Client: The target is a DRBM domain-containing protein from Gymnopus androsaceus JB14.

Target sequence: MAEHPRTALNNWSARTGKNIFYQEQRFGPQHAEVWIVKVYVDGEQYGAGQATRKETAKEAAAIQAVNVLRNYGHQV

Starting nanobody, numbered sequentially along the chain: QVQLVESGGGLVQAGGSLRLSCAASGFTSGMKVDYWYRQAPGKEREWVAAINDEFGLIRYADSVKGRFTISRDNAKNTVYLQMNSLKPEDTAVYYCNVHYVDLSGSEYDYWGQGTQVTVSA

Predicted complex (target, then binder):
Amino acid sequence: MAEHPRTALNNWSARTGKNIFYQEQRFGPQHAEVWIVKVYVDGEQYGAGQATRKETAKEAAAIQAVNVLRNYGHQV
Amino acid sequence: QVQLVESGGGLVQAGGSLRLSCAASGFTSGMKVDYWYRQAPGKEREWVAAINDEFGLIRYADSVKGRFTISRDNAKNTVYLQMNSLKPEDTAVYYCNVHYVDLSGSEYDYWGQGTQVTVSA
Repeated sequence: MAEHPRTALNNWSARTGKNIFYQEQRFGPQHAEVWIVKVYVDGEQYGAGQATRKETAKEAAAIQAVNVLRNYGHQV
Repeated sequence: QVQLVESGGGLVQAGGSLRLSCAASGFTSGMKVDYWYRQAPGKEREWVAAINDEFGLIRYADSVKGRFTISRDNAKNTVYLQMNSLKPEDTAVYYCNVHYVDLSGSEYDYWGQGTQVTVSA
């Protein structure tokens, strides 16, 4: 699978009509913040990630969401 | 309605200990008390500690590292700050805080009324 998980979620969302929402939240002090990102599918959490860079946290959350959706049998 | 109530403050001699509590009620799904701040007289409010138990993240300001411990009891919706080896410079009103981002991306901050900690020399 030559895969970008955020692209996979976006394509799946377009095919299925399911809503994908990324909740992005900073954690810790401004000068040493960590990003926590959660992926919601129609309001239910499917993935979460944390990292010092927002895009890295978002990627980690997306990977988890793809794995959960595939475990449920979805063609993500 | 969201409510945060701090307790456990008081007057203590330098070197002493206090345990602060922050009881939370009226939260919606996904809200958690994650932070302690303090504000000393004539100073700006400063961050003290943060906890996120989903990822096992705990952070402290350098001025309290090794002396203060943040913890959470999720069954009681309560966050604690154990303060040991207290110093006069720890004198402040202590506040707990929720910073919440909802599923539309809107951000909310909730604060308690604060609890006074006074450390005498």

Consultant: The structures and effects I describe are computed predictions, and none has been checked by measurement.

Client: In the nanobody's CDR2, Ala50 rests on target Phe27 and Glu54 forms a salt bridge with target Lys38. Could p.Ala50Thr + p.Glu54Ala weaken the interaction?

Consultant: Yes, the predicted weakening is large, with no credible bound arrangement. Alanine cannot pair with a lysine's charge, and threonine may crowd the target's ring, but either mutation could be responsible.

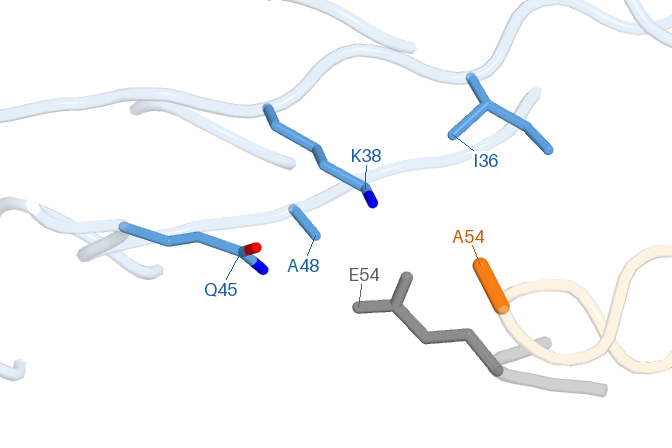
p.Glu54Ala laid onto the earlier pose near target Ile36 and Lys38, with the old side chain gray, the new one orange and target residues blue. The close-ups each come from a single predicted structure, whose polar contacts are dashed; the text goes by what most predictions agree on, which may be fewer bonds.

Client: Assume p.Asn52Arg were introduced in CDR2, where the asparagine lies against target Phe27 and Ile36. Is binding predicted to drop?

Consultant: Yes, sharply. No reliable complex emerges. A long, charged arginine probably fits poorly against these hydrophobic side chains.

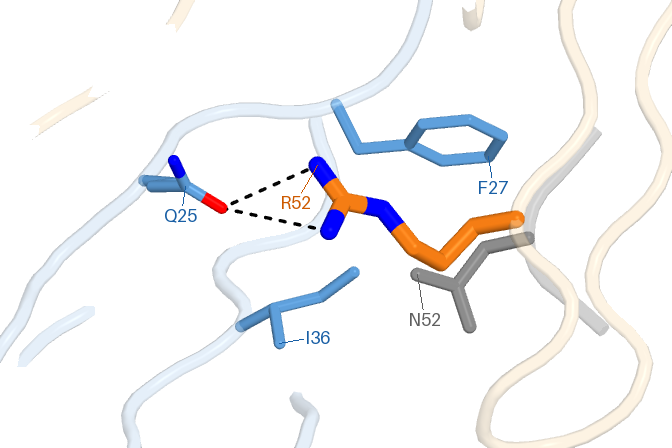
p.Asn52Arg with target Gln25, Phe27 and Ile36.

Client: Neither Lys32 in CDR1 nor Ile58 in CDR2 touches the target consistently. Should p.Lys32Ile + p.Ile58Phe go into the affinity-maturation round?

Consultant: Yes; predicted binding improves, and this mutant becomes the reference. Ile32 grazes target Gln25, Phe58 grazes target Phe27, and binder Met31 gains contact with target Glu24. Such light contacts suggest an indirect benefit, perhaps through loop shape, which I cannot assign to either mutation.

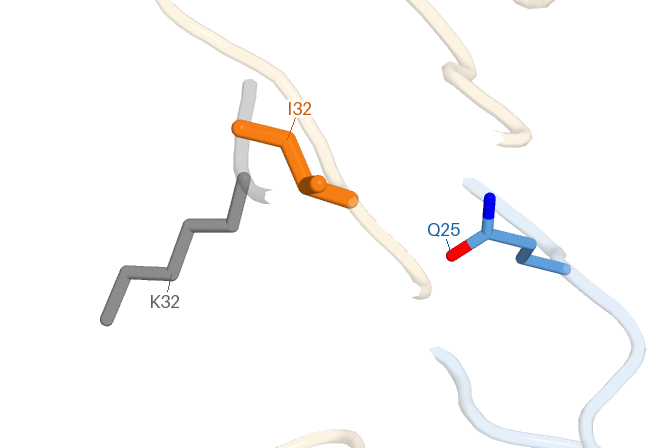
p.Lys32Ile with target Gln25.

Client: Phe55 in CDR2 covers target Ile36, Lys38, Ala48 and Gln50. Could p.Phe55Trp weaken the interaction?

Consultant: Yes, it is expected to. Tryptophan reaches target Gly49 but leaves Lys38, while binder Leu57 shifts from target Gln50 to Ile36. The larger ring may suit this patch less well and displace its neighbor.

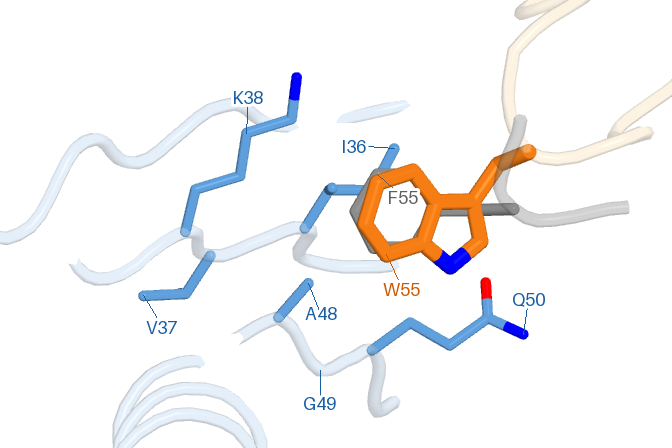
p.Phe55Trp with target Ile36, Lys38, Ala48, Gly49 and Gln50.

Client: Assume p.Phe55Pro + p.Leu57Ile were introduced, changing that same ring and the CDR2 leucine lying on target Phe27 and Gln50. Is binding predicted to drop?

Consultant: Yes, steeply, leaving no dependable binding mode. Proline removes the aromatic surface and constrains the backbone, while isoleucine branches closer to the main chain. Either could disturb the loop's fit.

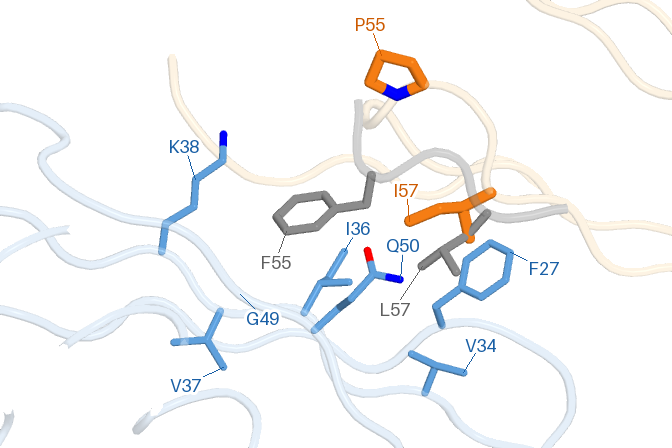
p.Phe55Pro + p.Leu57Ile laid onto the earlier pose near target Phe27, Ile36, Lys38 and Gln50.

Client: His99 in CDR3 makes a backbone hydrogen bond with target Gln25. Should p.His99Asn go into the round?

Consultant: Yes; it boosts predicted binding and joins the reference. Asparagine keeps the backbone bond and adds hydrogen bonding through its side chain to the same glutamine. That may help, though its smaller size could matter as much.

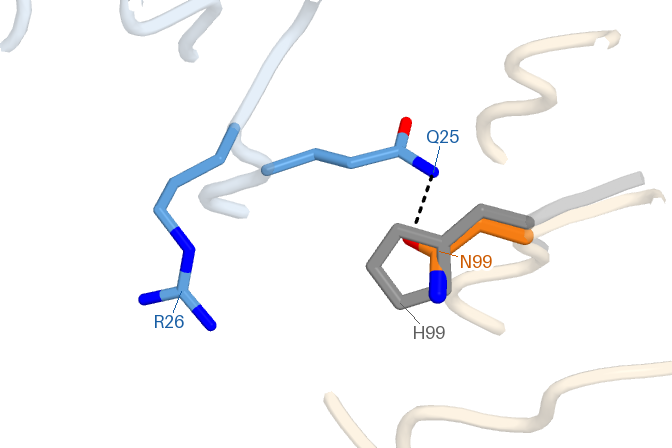
p.His99Asn with target Gln25 and Arg26.

Client: Val33 in CDR1 sits against target Gln25 and Phe27. Could p.Val33Glu weaken the interaction?

Consultant: Yes, the prediction is weaker. Glutamate keeps those contacts and hydrogen-bonds to target Gln25, while binder Asn99 loses its side-chain bond there. Binder Asn52 and Leu57 also reach target Ile36. Partly burying a polar group beside the target's ring probably costs more than these gains repay.

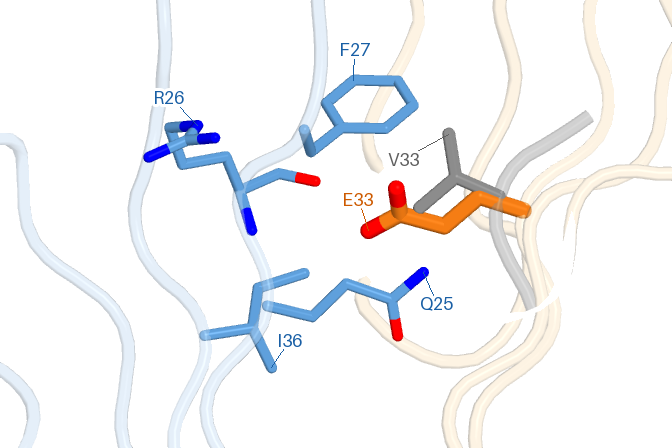
p.Val33Glu with target Gln25, Arg26, Phe27 and Ile36.

Client: Assume p.Tyr35Ile were introduced in CDR1, where the tyrosine lies against target Gly28 and hydrogen-bonds to its backbone. Is binding predicted to drop?

Consultant: Yes, severely; the nanobody finds no convincing placement. Isoleucine has neither the reach nor the hydroxyl, so it probably cannot hold that target loop.

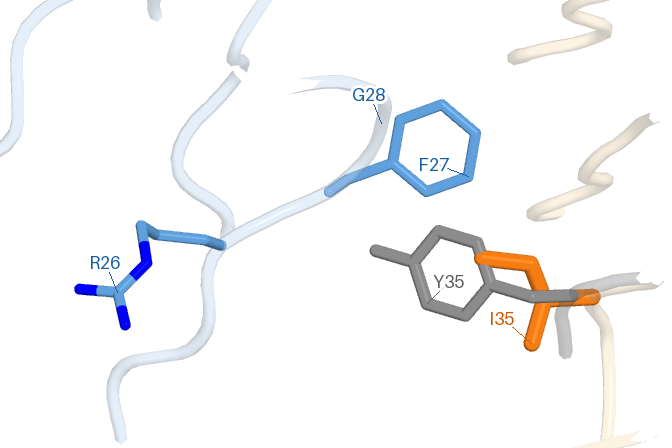
p.Tyr35Ile laid onto the earlier pose near target Arg26, Phe27 and Gly28.

Client: Arg59 in CDR2 leans on target Phe27. Should p.Arg59Phe go into the round?

Consultant: No; it appears to undermine predicted binding. The new ring touches target Phe27, Gly28 and Pro29, and binder Tyr35 gains contact with Phe27, although binder Asn99 loses its side-chain bond to target Gln25. These contacts don't clearly explain the decline.

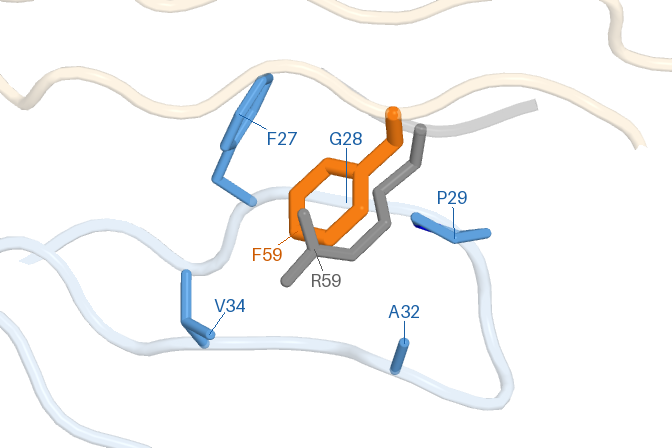
p.Arg59Phe with target Phe27, Gly28 and Pro29.

Client: Gly30 in CDR1 just brushes target Gln23. Could p.Gly30Arg weaken the interaction?

Consultant: Unlikely; predicted binding stays similar, so the reference is unchanged. Arginine finds no lasting partner, suggesting it faces solvent. Elsewhere, binder Met31 reaches target Val37 and binder Val101 gains a backbone bond to target Gln25, while binder Asp102 loses its backbone bond to target Gln23.

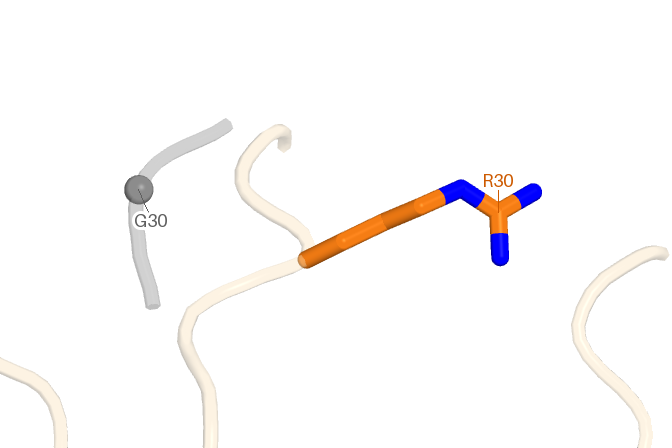
p.Gly30Arg, with the old binder laid onto the new pose and no target residue close enough to draw.

Client: Met31 in CDR1 spans target Gln23, Gln25, Ile36 and Lys38, and Tyr35 holds target Gly28. Assume p.Met31Phe + p.Tyr35Arg were introduced. Is binding predicted to drop?

Consultant: Yes, greatly, with no trustworthy complex. Losing the tyrosine could suffice, as it does with isoleucine. A rigid ring may also fit worse than flexible methionine, but this pair cannot establish that.

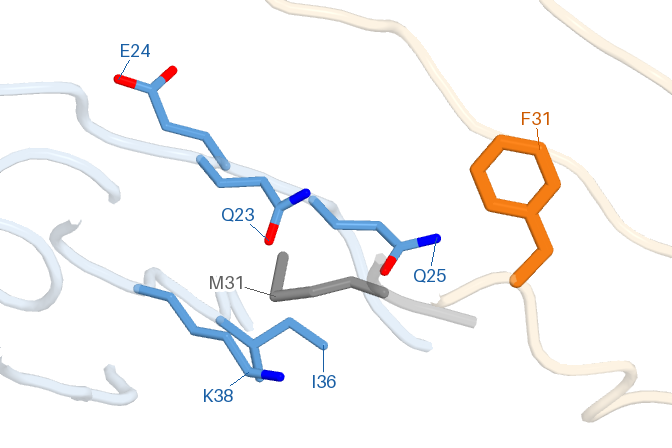
p.Met31Phe laid onto the earlier pose near target Gln23, Gln25, Ile36 and Lys38.

Client: Tyr100 in CDR3 has only a glancing contact with target Gln25. Should p.Tyr100Val go into the round?

Consultant: Yes; computed binding rises, and the reference takes it on. Valine also only skims that glutamine, but binder Met31 gains a backbone bond to it, while binder Val101 loses its packing on target Gln23. Valine favors an extended backbone and may help the loops settle along the target strand.

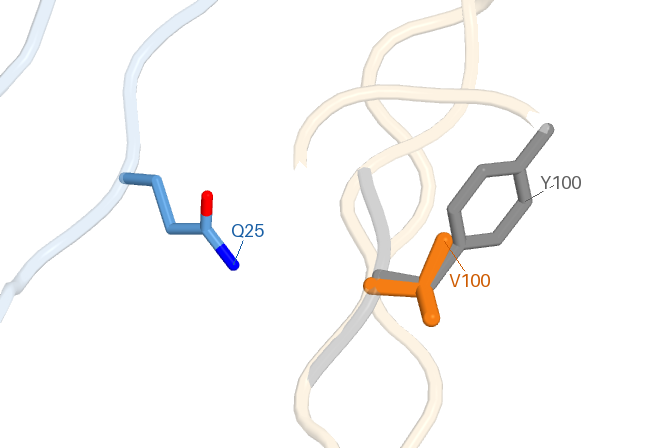
p.Tyr100Val with target Gln25.

Client: Phe55 now has a backbone bond to target Gln50 as well as its packing, and Ser104 in CDR3 grazes target Phe21. Could p.Phe55Val + p.Ser104Met weaken the interaction?

Consultant: Yes, that is the prediction. Val55 hardly reaches target Ile36 and Gln50, and Met104 stays marginal. Binder Leu57 slides from target Gln50 to Ile36, and binder Met31 leaves target Glu24. Losing the ring is the likelier cause, though it isn't isolated.

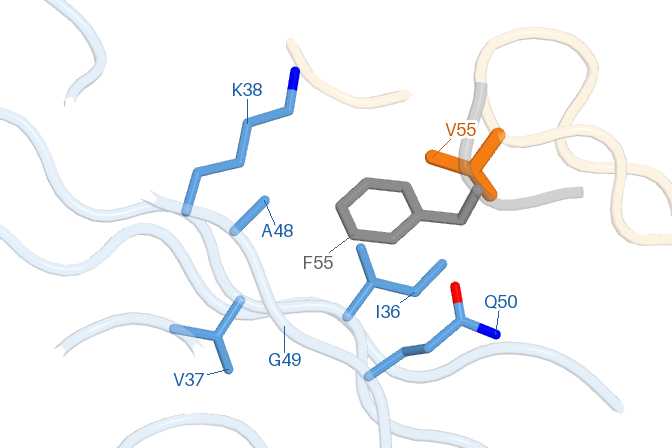
p.Phe55Val with target Ile36, Lys38, Ala48 and Gln50.

Client: Assume p.Val33Gln + p.Ser104Asp were introduced, replacing the valine on target Gln25 and Phe27 and the serine near target Phe21. Is binding predicted to drop?

Consultant: Yes, substantially. Gln33 keeps its packing and bonds to the backbone of target Arg26, while Asp104 remains peripheral. However, binder Met31 and Phe55 lose their backbone bonds to target Gln25 and Gln50, and binder Leu57 moves from Gln50 to Ile36. Further packing on target Pro29 and Gln23 doesn't compensate. A longer polar residue at binder position 33 again looks unfavorable, though the aspartate may contribute.

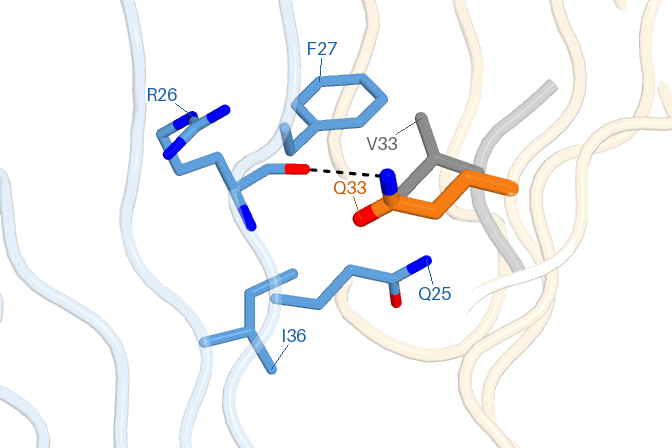
p.Val33Gln with target Gln25, Arg26, Phe27 and Ile36.

Client: Val101 in CDR3 rests on target Gln25 and makes a backbone bond with target Gln23. Should p.Val101Phe go into the round?

Consultant: No; modelled binding falls. Phenylalanine keeps that bond and spreads over target Gln23, Glu24 and Gln25, but binder Met31 and Asp102 lose their backbone bonds to the strand. Its bulk may push the neighboring main chain away.

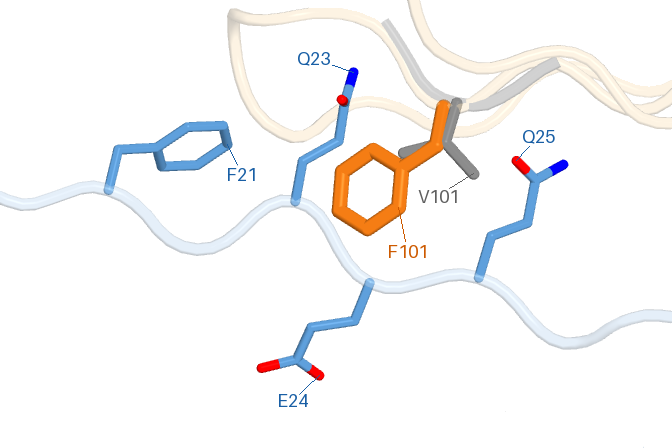
p.Val101Phe with target Gln23, Glu24 and Gln25.

Client: Asn99 bonds to target Gln25 through both backbone and side chain. Could p.Asn99Asp weaken the interaction?

Consultant: Unlikely; it is expected to stay similar, and the reference keeps asparagine. Aspartate retains only the backbone bond. The side-chain bond therefore seems dispensable, and asparagine's advantage over histidine may come from compactness.

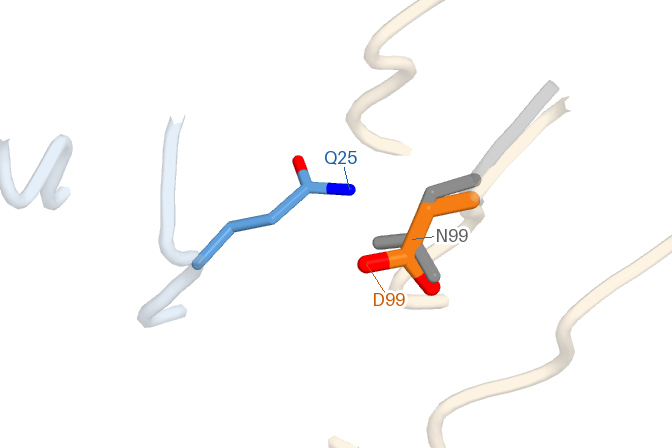
p.Asn99Asp with target Gln25.

Client: Assume p.Leu57Trp were introduced, where the CDR2 leucine contacts target Phe27 and Gln50. Is binding predicted to drop?

Consultant: Yes, heavily, and no well-defined complex remains. Tryptophan is probably too bulky for the space between those residues.

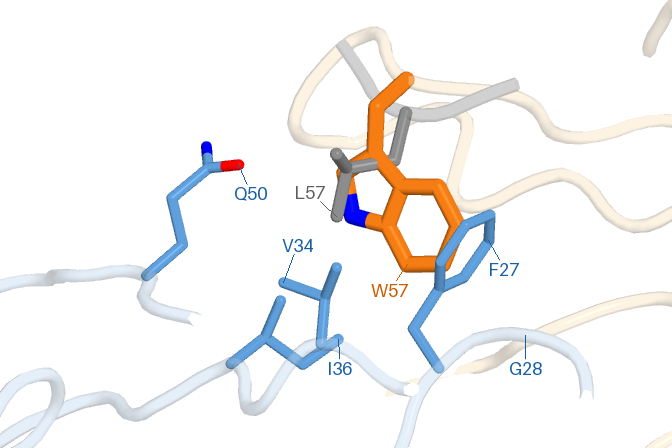
p.Leu57Trp laid onto the earlier pose near target Phe27, Ile36 and Gln50.

Client: Should p.Gly30Gln go into the round, at the CDR1 glycine that skims target Gln23?

Consultant: It's optional; predicted binding seems unaffected, and the reference keeps glycine. Like arginine, glutamine makes no persistent contact, consistent with an exposed, tolerant position.

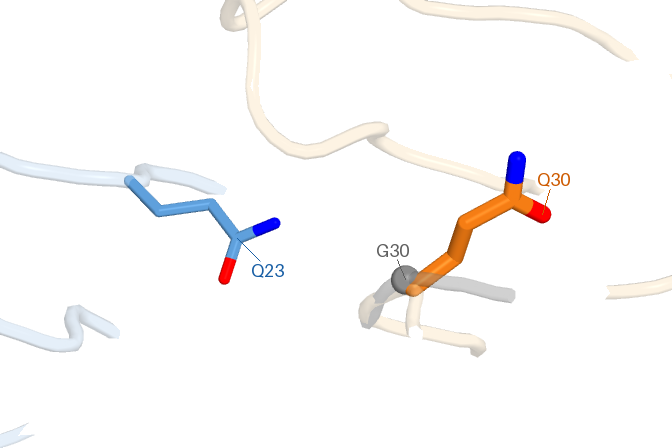
p.Gly30Gln with target Gln23.

Client: Val33 contacts target Gln25 and Phe27, while Phe55 covers target Ile36, Lys38, Ala48 and Gln50. Could p.Val33Pro + p.Phe55Leu weaken the interaction?

Consultant: Yes, the predicted loss is large, with no reliable docking arrangement. Proline may distort the CDR1 backbone, and leucine lacks the ring's flat surface. I cannot separate their effects.

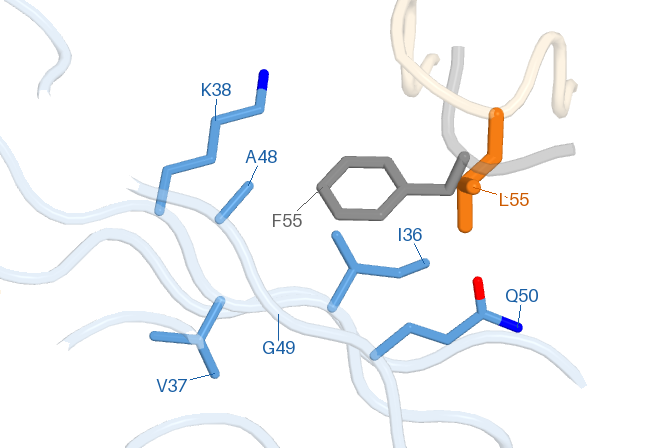
p.Phe55Leu with target Ile36, Lys38, Ala48 and Gln50.

Client: Which design is best overall?

Consultant: The reference carrying p.Lys32Ile + p.Ile58Phe + p.His99Asn + p.Tyr100Val. It is predicted to bind far better than the starting nanobody, with a confidently modelled interface.

Its sequence is: QVQLVESGGGLVQAGGSLRLSCAASGFTSGMIVDYWYRQAPGKEREWVAAINDEFGLFRYADSVKGRFTISRDNAKNTVYLQMNSLKPEDTAVYYCNVNVVDLSGSEYDYWGQGTQVTVSA

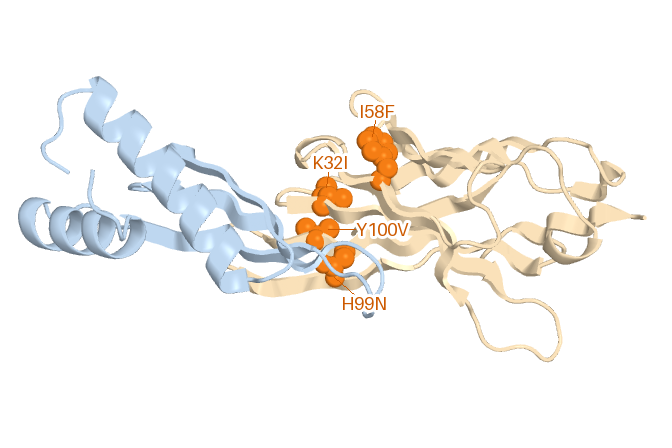
The whole final complex, with the target pale blue, the binder pale orange and side chains that differ from the start as orange spheres.

Client: What does this target want from a binder?

Consultant: The predictions favor backbone pairing with the target strand at Gln23 and Gln25, supplied by binder Met31, Asn99, Val101 and Asp102. Compact side chains suit that stretch of CDR3: asparagine or aspartate at 99, and valine at 100 and 101. Flexible Met31 also reaches across to target Ile36 and Lys38.

Target Phe27 is best surrounded by the binder's existing Val33, Ala50, Asn52, Leu57 and Arg59. The adjoining target loop favors binder Tyr35, bonding to the Gly28 backbone, with framework Trp47 on Pro29. Binder Phe55 covers the patch around target Ile36, beside the salt bridge from binder Glu54 to target Lys38, and binder Leu103 rests on target Tyr40.

The predictions argue against replacing binder Tyr35 or Phe55, putting long polar residues at 33 or 52, or placing aromatic rings at 57, 59 or 101. Binder position 30 tolerates change. The gains come from a smaller residue at 99 and from positions that scarcely touch the target, while extra contacts often accompany weaker predicted binding when they disturb the existing fit.